# Side-chain swaps in a nanobody against an L7Ae family protein

The target is a ribosomal L7Ae/L30e/S12e/Gadd45 family protein from Candidatus Faeciplasma, or possibly one domain of it. The binder is a nanobody of 112 residues.

Target sequence: MKRNDITGILTICRKSGKLIVGMDEVKNSCRCGKAVGVIVTCDLAKNSRSEISQVCFAEGVQMYVTTLDMEDIGYALGKMYGVMAVTDPGFMNAMKKNLKKAALDSDSLECE

Starting nanobody: EVQLVESGGGLVQAGGSLRLSCVASGIGANLDFMAWYRQPPGNERDWVATIIGSSTYYADSVKGRFTVSRDNAKNTLYLQMNSLEPEDTATYYCWDVLKNIWGQGTLVTVSS

Co-folded model of the target and the binder:
């Protein structure tokens, strides 16, 4: 099993229509109240992480960082994404054990 | 340590019904995040259904025909398959998503 092994959960989440991907779509999901959590990859560029962090903070959505990088996400989901929103509390709760909460000012996690 | 054993597969005529079981051993009542996948002959495993807590999710191809459920007292996950079609022919696997543990599979053959 690779690293923290949330790729299986992400794949099912995406197939179930409960995973929104891409910066603009994720920001919109936060603003419209669909997102119950946001996941960013460990290698998301600092300016992009700051961009999504500000929206999460403003909208009261918890942001999480995975140890997976965009290449890992690309393998699991078919395209590389650095920012994802989960819209289902069940999926979000299931993934929390393998994610770290991110604060507005926190440093990036290292990729493993 | 944890094992999943599927049963209930067999030969059934199109339009028929079949109930698959997946018994977990070595774990008490925690079937909180479980999935069914199937592997048609000569193809990759495809997602069928998922149960997380009390919520259920289905692939479009099986919606309205298949129902996933769980009996925690028996440590058993079920897949009720109705209105079966030849395209449902596959080996069906249960998967403990969080532990990344698969059962051995049970073969379902739907004859026309």
């Amino acid at each position: 099993m690779k690293r923290n092994d949330i790729t299986g959960i992400l794949t099912i989440c995406r197939k179930s229509g409960k995973l929104i991907v891409g910066m603009d779509e994720v920001k919109n999901s936060c603003r419209c109240g669909k997102a119950v959590g946001v996941i960013v990859t460990c290698d998301l560029a600092k300016n992009s992480r700051s961009e999504i962090s500000q929206v999460c903070f403003a909208e009261g959505v918890q942001m999480y960082v995975t140890t997976l990088d965009m290449e890992d996400i690309g393998y699991a989901l078919g395209k590389m994404y650095g920012v994802m929103a989960v819209t289902d509390p069940g999926f979000m709760n299931a993934m929390k054990k393998n994610l770290k909460k991110a604060a507005l000012d926190s440093d990036s996690l290292e990729c493993e | 340590e944890v094992q999943l054993v599927e049963s209930g597969g067999g030969l059934v005529q199109a339009g028929g019904s079949l109930r698959l079981s997946c018994v977990a051993s070595g774990i008490g009542a925690n079937l909180d995040f479980m999935a069914w996948y199937r592997q048609p002959p000569g193809n990759e495993r495809d997602w069928v259904a998922t149960i997380i807590g009390s919520s259920t999710y289905y692939a479009d191809s099986v919606k309205g025909r298949f129902t996933v459920s769980r009996d925690n007292a028996k440590n058993t996950l079920y897949l009720q398959m109705n209105s079966l079609e030849p395209e449902d022919t596959a080996t069906y696997y249960c998967w403990d998503v969080l532990k990344n543990i698969w059962g051995q599979g049970t073969l379902v053959t739907v004859s026309s």

The site comprised the target's helical residues Gly8, Ile9, Ile12, Lys15, Ser16, Gly90, Phe91 and Ala94, along with Lys18 and Asp88 in loops. Both chains are numbered sequentially, without an antibody numbering scheme. All structures and effects on binding described here are computed estimates, not measurements. Each trial made one swap in the running best, initially the starting nanobody, and was judged against it.

## Trial 1: I52D

Ile52, in the binder's CDR2, lay against the target's Gly90 and Phe91. The I52D variant's predicted binding fell far short of the starting design's. No reliable pose emerged, probably because a carboxylate is costly to bury against a nonpolar surface.

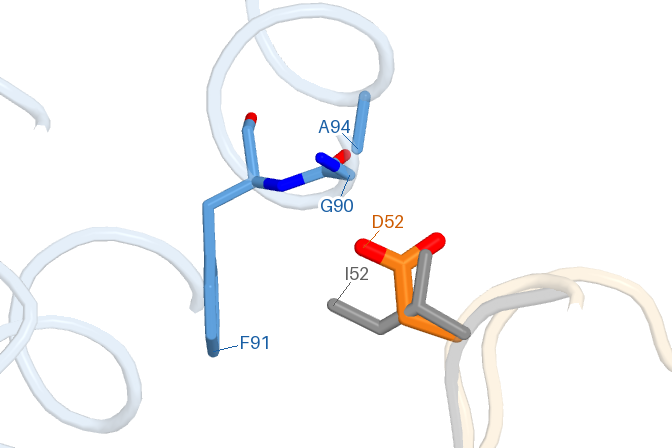
I52D laid onto the earlier pose near Gly90, Phe91 and Ala94, with the old side chain gray, the new one orange and the target's residues blue. Throughout, dashed lines are the polar contacts of just the one model drawn; the description keeps to bonds found in a majority of the models.

## Trial 2: F33L

Phe33, in CDR1, touched the target's Ile9, Phe91 and Ala94. F33L yielded a binder predicted to grip more firmly, and it became the running best.

Leu33 kept the contact with Phe91. The binder's Ala35 and Tyr37 now reached the target's Ile12, and Thr50 formed a hydrogen bond to its Ser16. The smaller side chain may have let the surfaces settle together, although the binder's Tyr57 lost its packing against Asp88, and Trp95 its contact with Ile12.

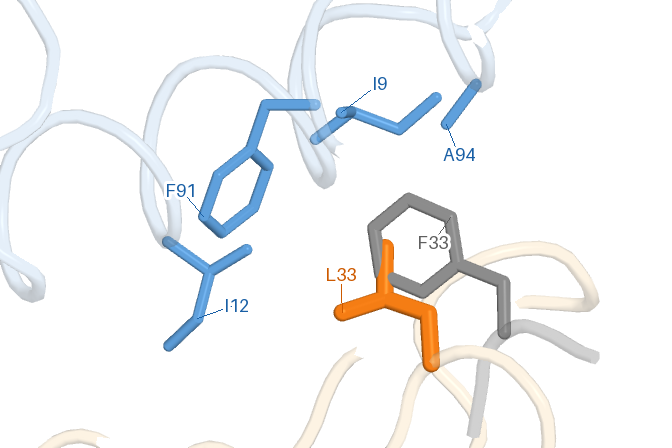
F33L with the target's Ile9, Ile12, Phe91 and Ala94.

## Trial 3: N100M

Asn100, in CDR3, had no steady contact with the target. When N100M was introduced, modelled binding weakened. Met100 only grazed the target's Asp5 and Thr7, and the binder's Val97 gained contact with Gly8. Meanwhile the binder-to-target pairs Leu33–Phe91, Ala35–Ile12 and Thr50–Ser16 separated, suggesting that marginal contacts came at the expense of central ones.

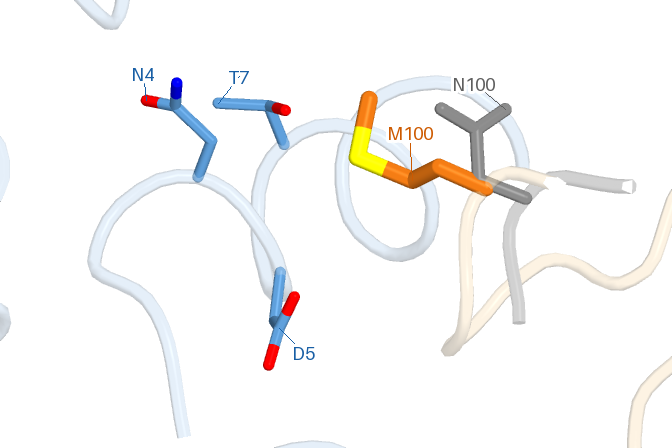
N100M with the target's Asn4, Asp5 and Thr7.

## Trial 4: I52V

The binder was changed by I52V, shortening the side chain that met the target's Gly90 and Phe91. What followed was a predicted enhancement of binding, and the running best now carried F33L/I52V.

Val52 retained both contacts. Nearby, the binder's Ser55 gained a hydrogen bond to the target's Asp88, and Tyr57 nestled against that residue again. Removing one carbon probably let CDR2 approach more closely while staying nonpolar.

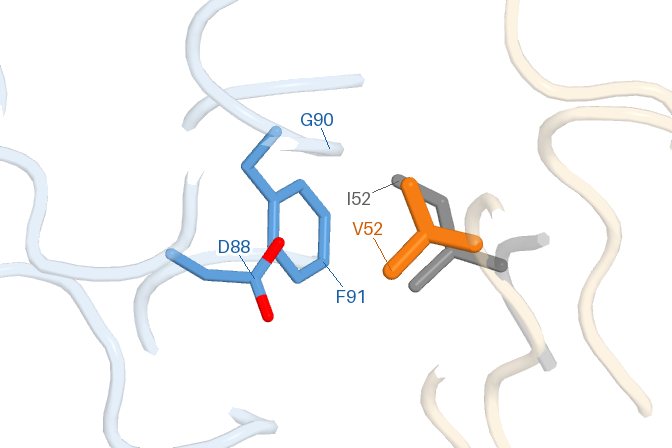
I52V with the target's Asp88, Gly90 and Phe91.

## Trial 5: Y57H

Tyr57, in CDR2, touched the target's Ser16, Lys18, Asp88 and Phe91 and was hydrogen-bonded to Asp88. In predicted binding, the Y57H variant greatly underperformed the running best.

His57 kept every partner except Asp88, which its shorter side chain presumably could not reach. The binder's Leu33 also left Phe91, and Ala35 and Trp47 left Ile12.

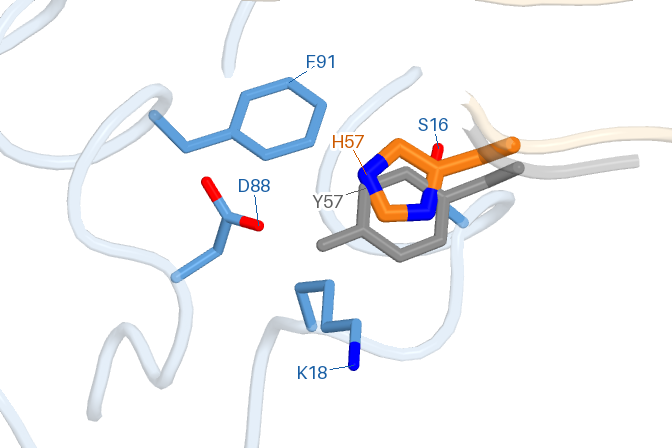
Y57H with the target's Ser16, Lys18, Asp88 and Phe91.

## Trial 6: Y57A

Y57A removed the ring that lay among the target's Ser16, Lys18 and Phe91, along with the hydroxyl directed at Asp88. It yielded a binder expected to grip far less firmly. The variant could not be placed with confidence, plausibly because a methyl group supplies neither broad packing nor a hydrogen bond.

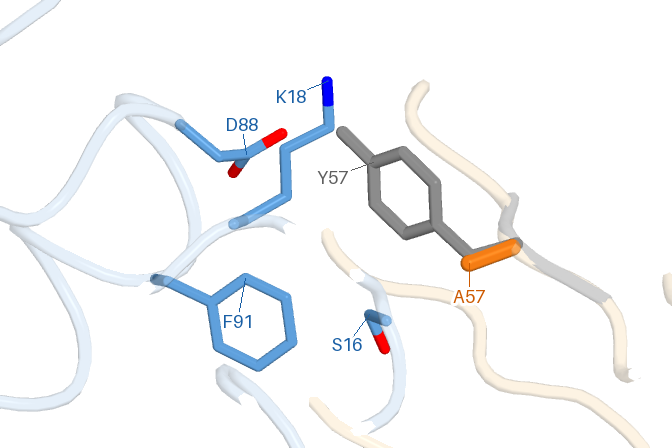
Y57A laid onto the earlier pose near the target's Ser16, Lys18, Asp88 and Phe91.

## Trial 7: Y57D

Y57D put a negative charge where tyrosine had touched both Lys18 and Asp88 of the target. With this swap, computed binding weakened sharply, and no dependable pose was found. Any attraction to Lys18 was probably outweighed by loss of the ring and repulsion from Asp88.

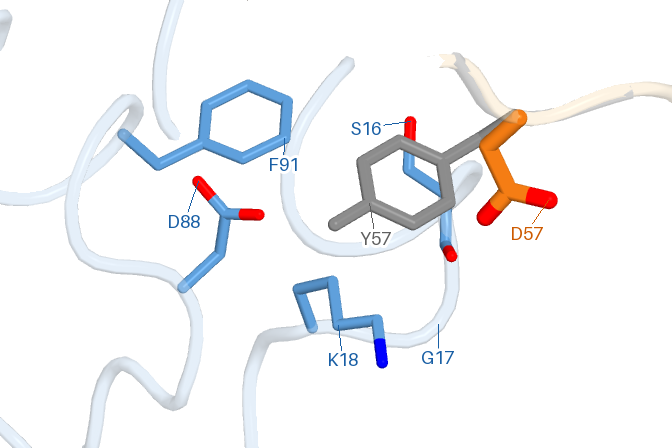
Y57D laid onto the earlier pose near the target's Ser16, Gly17, Lys18, Asp88 and Phe91.

## Trial 8: Y57W

Y57W exchanged the tyrosine bonded to the target's Asp88 for a larger aromatic residue. The result was a severe predicted impairment of binding. Trp57 still touched Ser16, Lys18 and Phe91, but neither it nor the binder's Ser55 bonded to Asp88. Aromatic surface alone appeared insufficient without a suitably placed hydrogen bond donor.

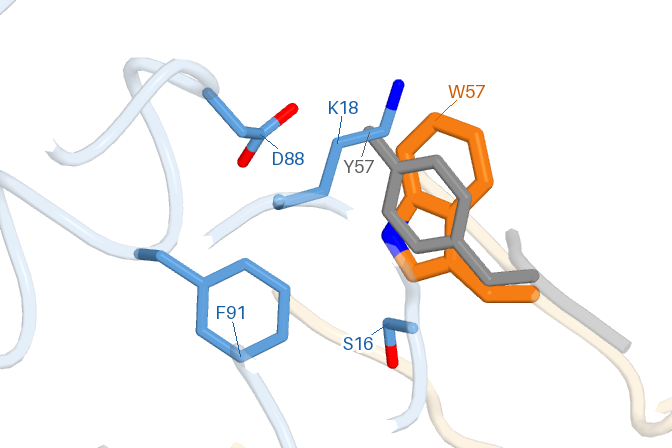
Y57W with the target's Ser16, Lys18, Asp88 and Phe91.

## Trial 9: Y57N

Y57N substituted a small, neutral amide for the tyrosine spanning the target's Ser16, Lys18, Asp88 and Phe91. The variant's modelled binding lagged far behind the running best's. Asn57 touched only Ser16, and the binder's Ala35 lost Ile12. Asparagine can donate hydrogen bonds, but it seemingly lacked the reach and breadth needed here.

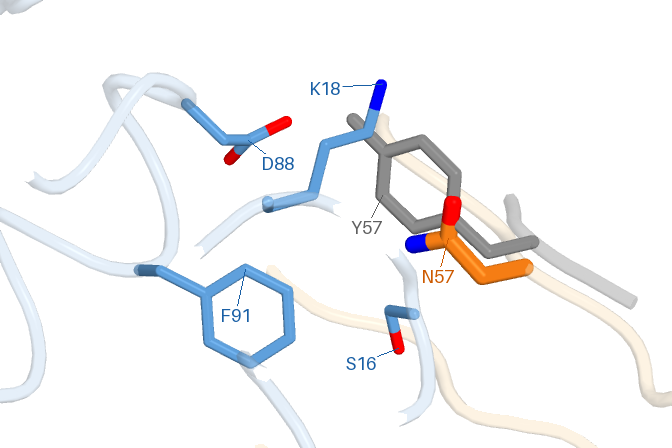
Y57N with the target's Ser16, Lys18, Asp88 and Phe91.

## Trial 10: N100F

N100F placed an aromatic ring at the CDR3 position where asparagine made no lasting contact. It yielded a binder with a weaker predicted grip than the running best. Phe100 found no steady partner either, while the binder's Ala35 and Trp47 lost the target's Ile12. The contacts did not explain how that effect spread.

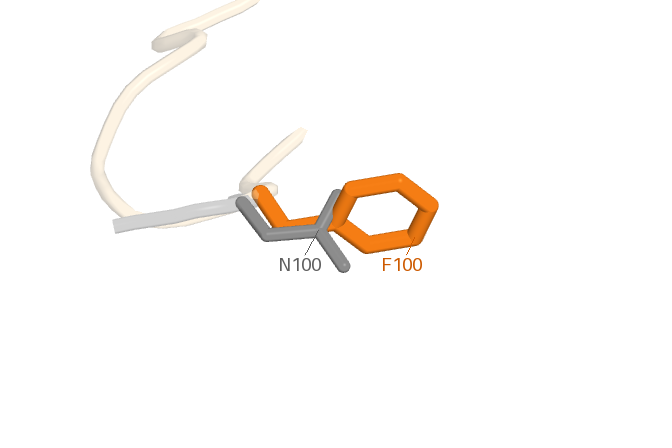
N100F, with no target residue close enough to be drawn.

## Trial 11: T50V

Thr50, in CDR2, rested against the target's Ile12 and was hydrogen-bonded to Ser16. When T50V was introduced, predicted binding stayed about the same, and the running best kept threonine.

Val50, similar in size but lacking the hydroxyl, touched Ile12 and Phe91. Its added nonpolar contact may have offset the missing hydrogen bond and the loss of the Leu33–Phe91 and Ala35–Ile12 contacts.

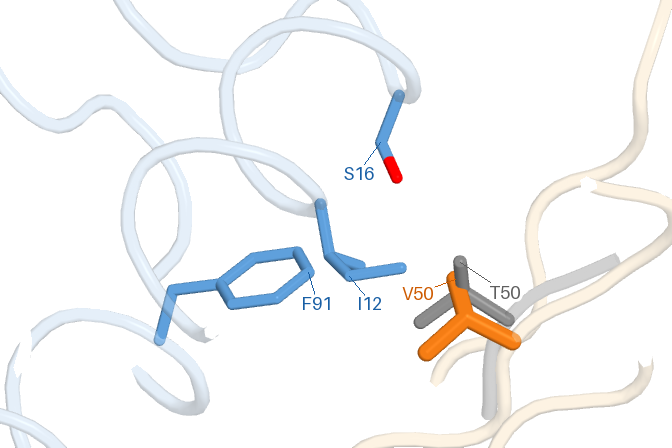
T50V with the target's Ile12, Ser16 and Phe91.

## Trial 12: A35I

The binder was changed by A35I, enlarging a CDR1 residue whose methyl group met the target's Ile12. A large predicted impairment followed, with no trustworthy pose. The space beside Ile12 was probably too tight for a branched side chain.

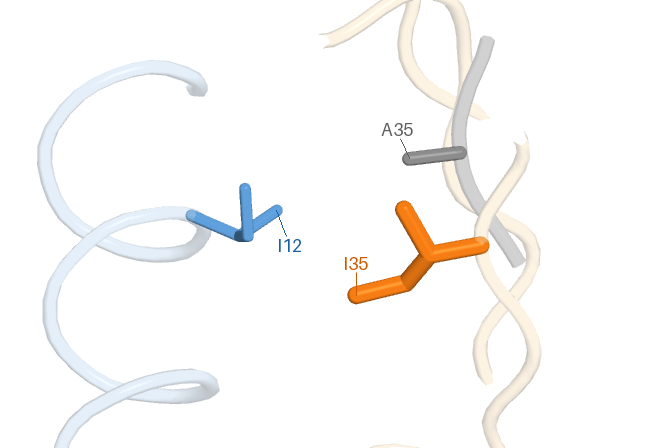
A35I with the target's Ile12.

## Trial 13: V97L

Val97, in CDR3, leaned against the target's Ile9. The V97L variant's computed binding was far poorer than the running best's. Leu97 reached Ile12 as well as Ile9, but the Leu33–Phe91, Ala35–Ile12 and Thr50–Ser16 interactions disappeared. The longer side chain may have propped the surfaces apart.

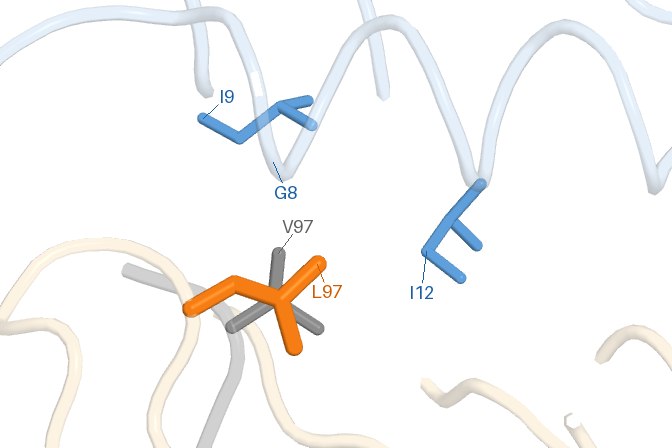
V97L with the target's Gly8, Ile9 and Ile12.

## Trial 14: T50I

T50I replaced the threonine beside the target's Ile12 and Ser16 with a larger nonpolar residue. The resulting binder was predicted to hold much less firmly.

Like valine, Ile50 touched Ile12 and Phe91, and the Leu33 and Ala35 contacts were again lost. This time the binder's Tyr37 also left Ile12. Since valine had been tolerated without a hydroxyl, the extra bulk was the likelier cause.

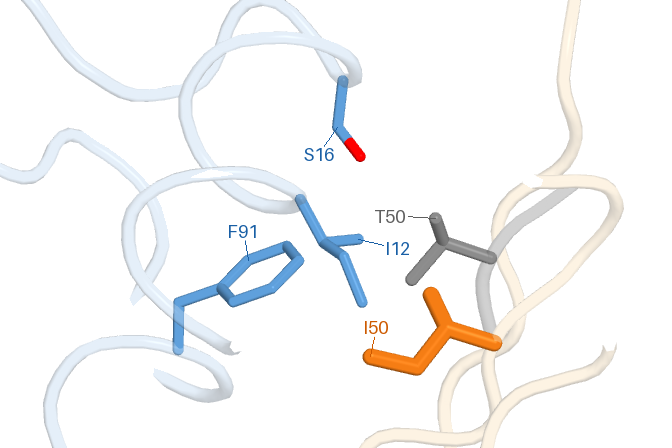
T50I with the target's Ile12, Ser16 and Phe91.

## Trial 15: L33F

In the running best, Leu33 touched the target's Ile9 and Phe91. When L33F restored the original residue, with Val52 still present, modelled binding dropped steeply.

Phe33 regained Ala94, but the Ala35 and Tyr37 contacts with Ile12 and the Thr50 bond to Ser16 vanished. These were the very gains of trial 2, supporting the inference that the ring obstructed a closer fit.

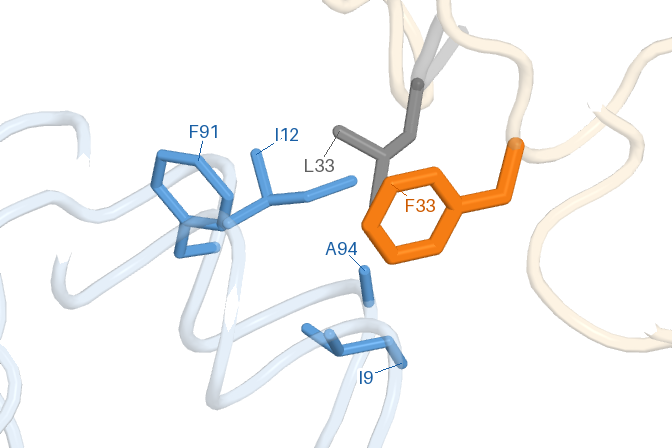
L33F with the target's Ile9, Ile12, Phe91 and Ala94.

## Trial 16: T50M

T50M put a long, flexible side chain where threonine met the target's Ile12 and Ser16. What followed was a major loss of predicted binding. Met50 touched Ile12 and Phe91, while the binder's Leu33 traded Phe91 for Ala94, and Ala35 and Tyr37 lost Ile12. Flexibility apparently did not make up for excess size.

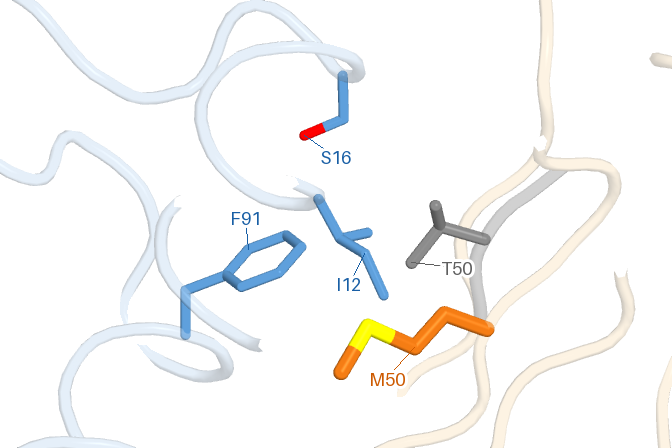
T50M with the target's Ile12, Ser16 and Phe91.

## The final design

The best design overall carried F33L/I52V. Its predicted binding was far better than the starting nanobody's, and its interface was modelled with confidence.

Final nanobody: EVQLVESGGGLVQAGGSLRLSCVASGIGANLDLMAWYRQPPGNERDWVATIVGSSTYYADSVKGRFTVSRDNAKNTLYLQMNSLEPEDTATYYCWDVLKNIWGQGTLVTVSS

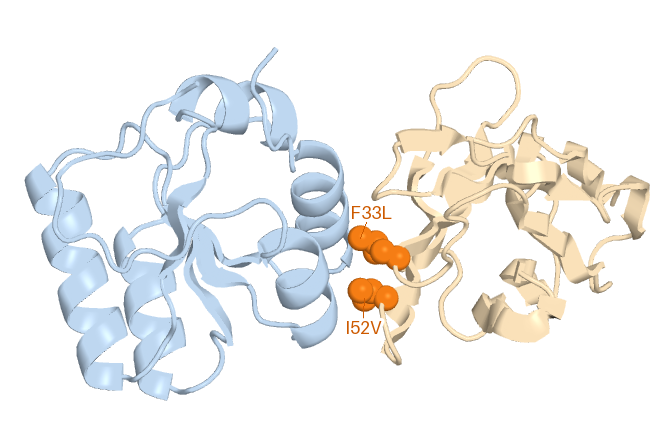
The final complex, with the target pale blue, the binder pale orange and the side chains that differ from the start shown as orange spheres.

## What this target wants from a binder

The predictions favored a close, largely nonpolar fit around the target's Ile9, Ile12 and Phe91. The binder's Ala35, Tyr37, Trp47 and Thr50 surrounded Ile12, while Leu33, Val97 and Leu98 covered Ile9 and Trp95 met Gly8. Modest side chains suited this surface: leucine at 33, alanine at 35, threonine or valine at 50, and valine at 52 and 97.

At the target's Asp88, the predictions favored hydrogen bonds from the binder's Ser55 and Tyr57. No replacement tried at 57 matched tyrosine, which combined that bond with packing against Ser16, Lys18 and Phe91.

They disfavored aspartate at 52 or 57, large hydrophobic residues at 100, and extra bulk at 33, 35, 50, 52 or 97. A larger side chain often gained a contact of its own while its neighbours lost theirs.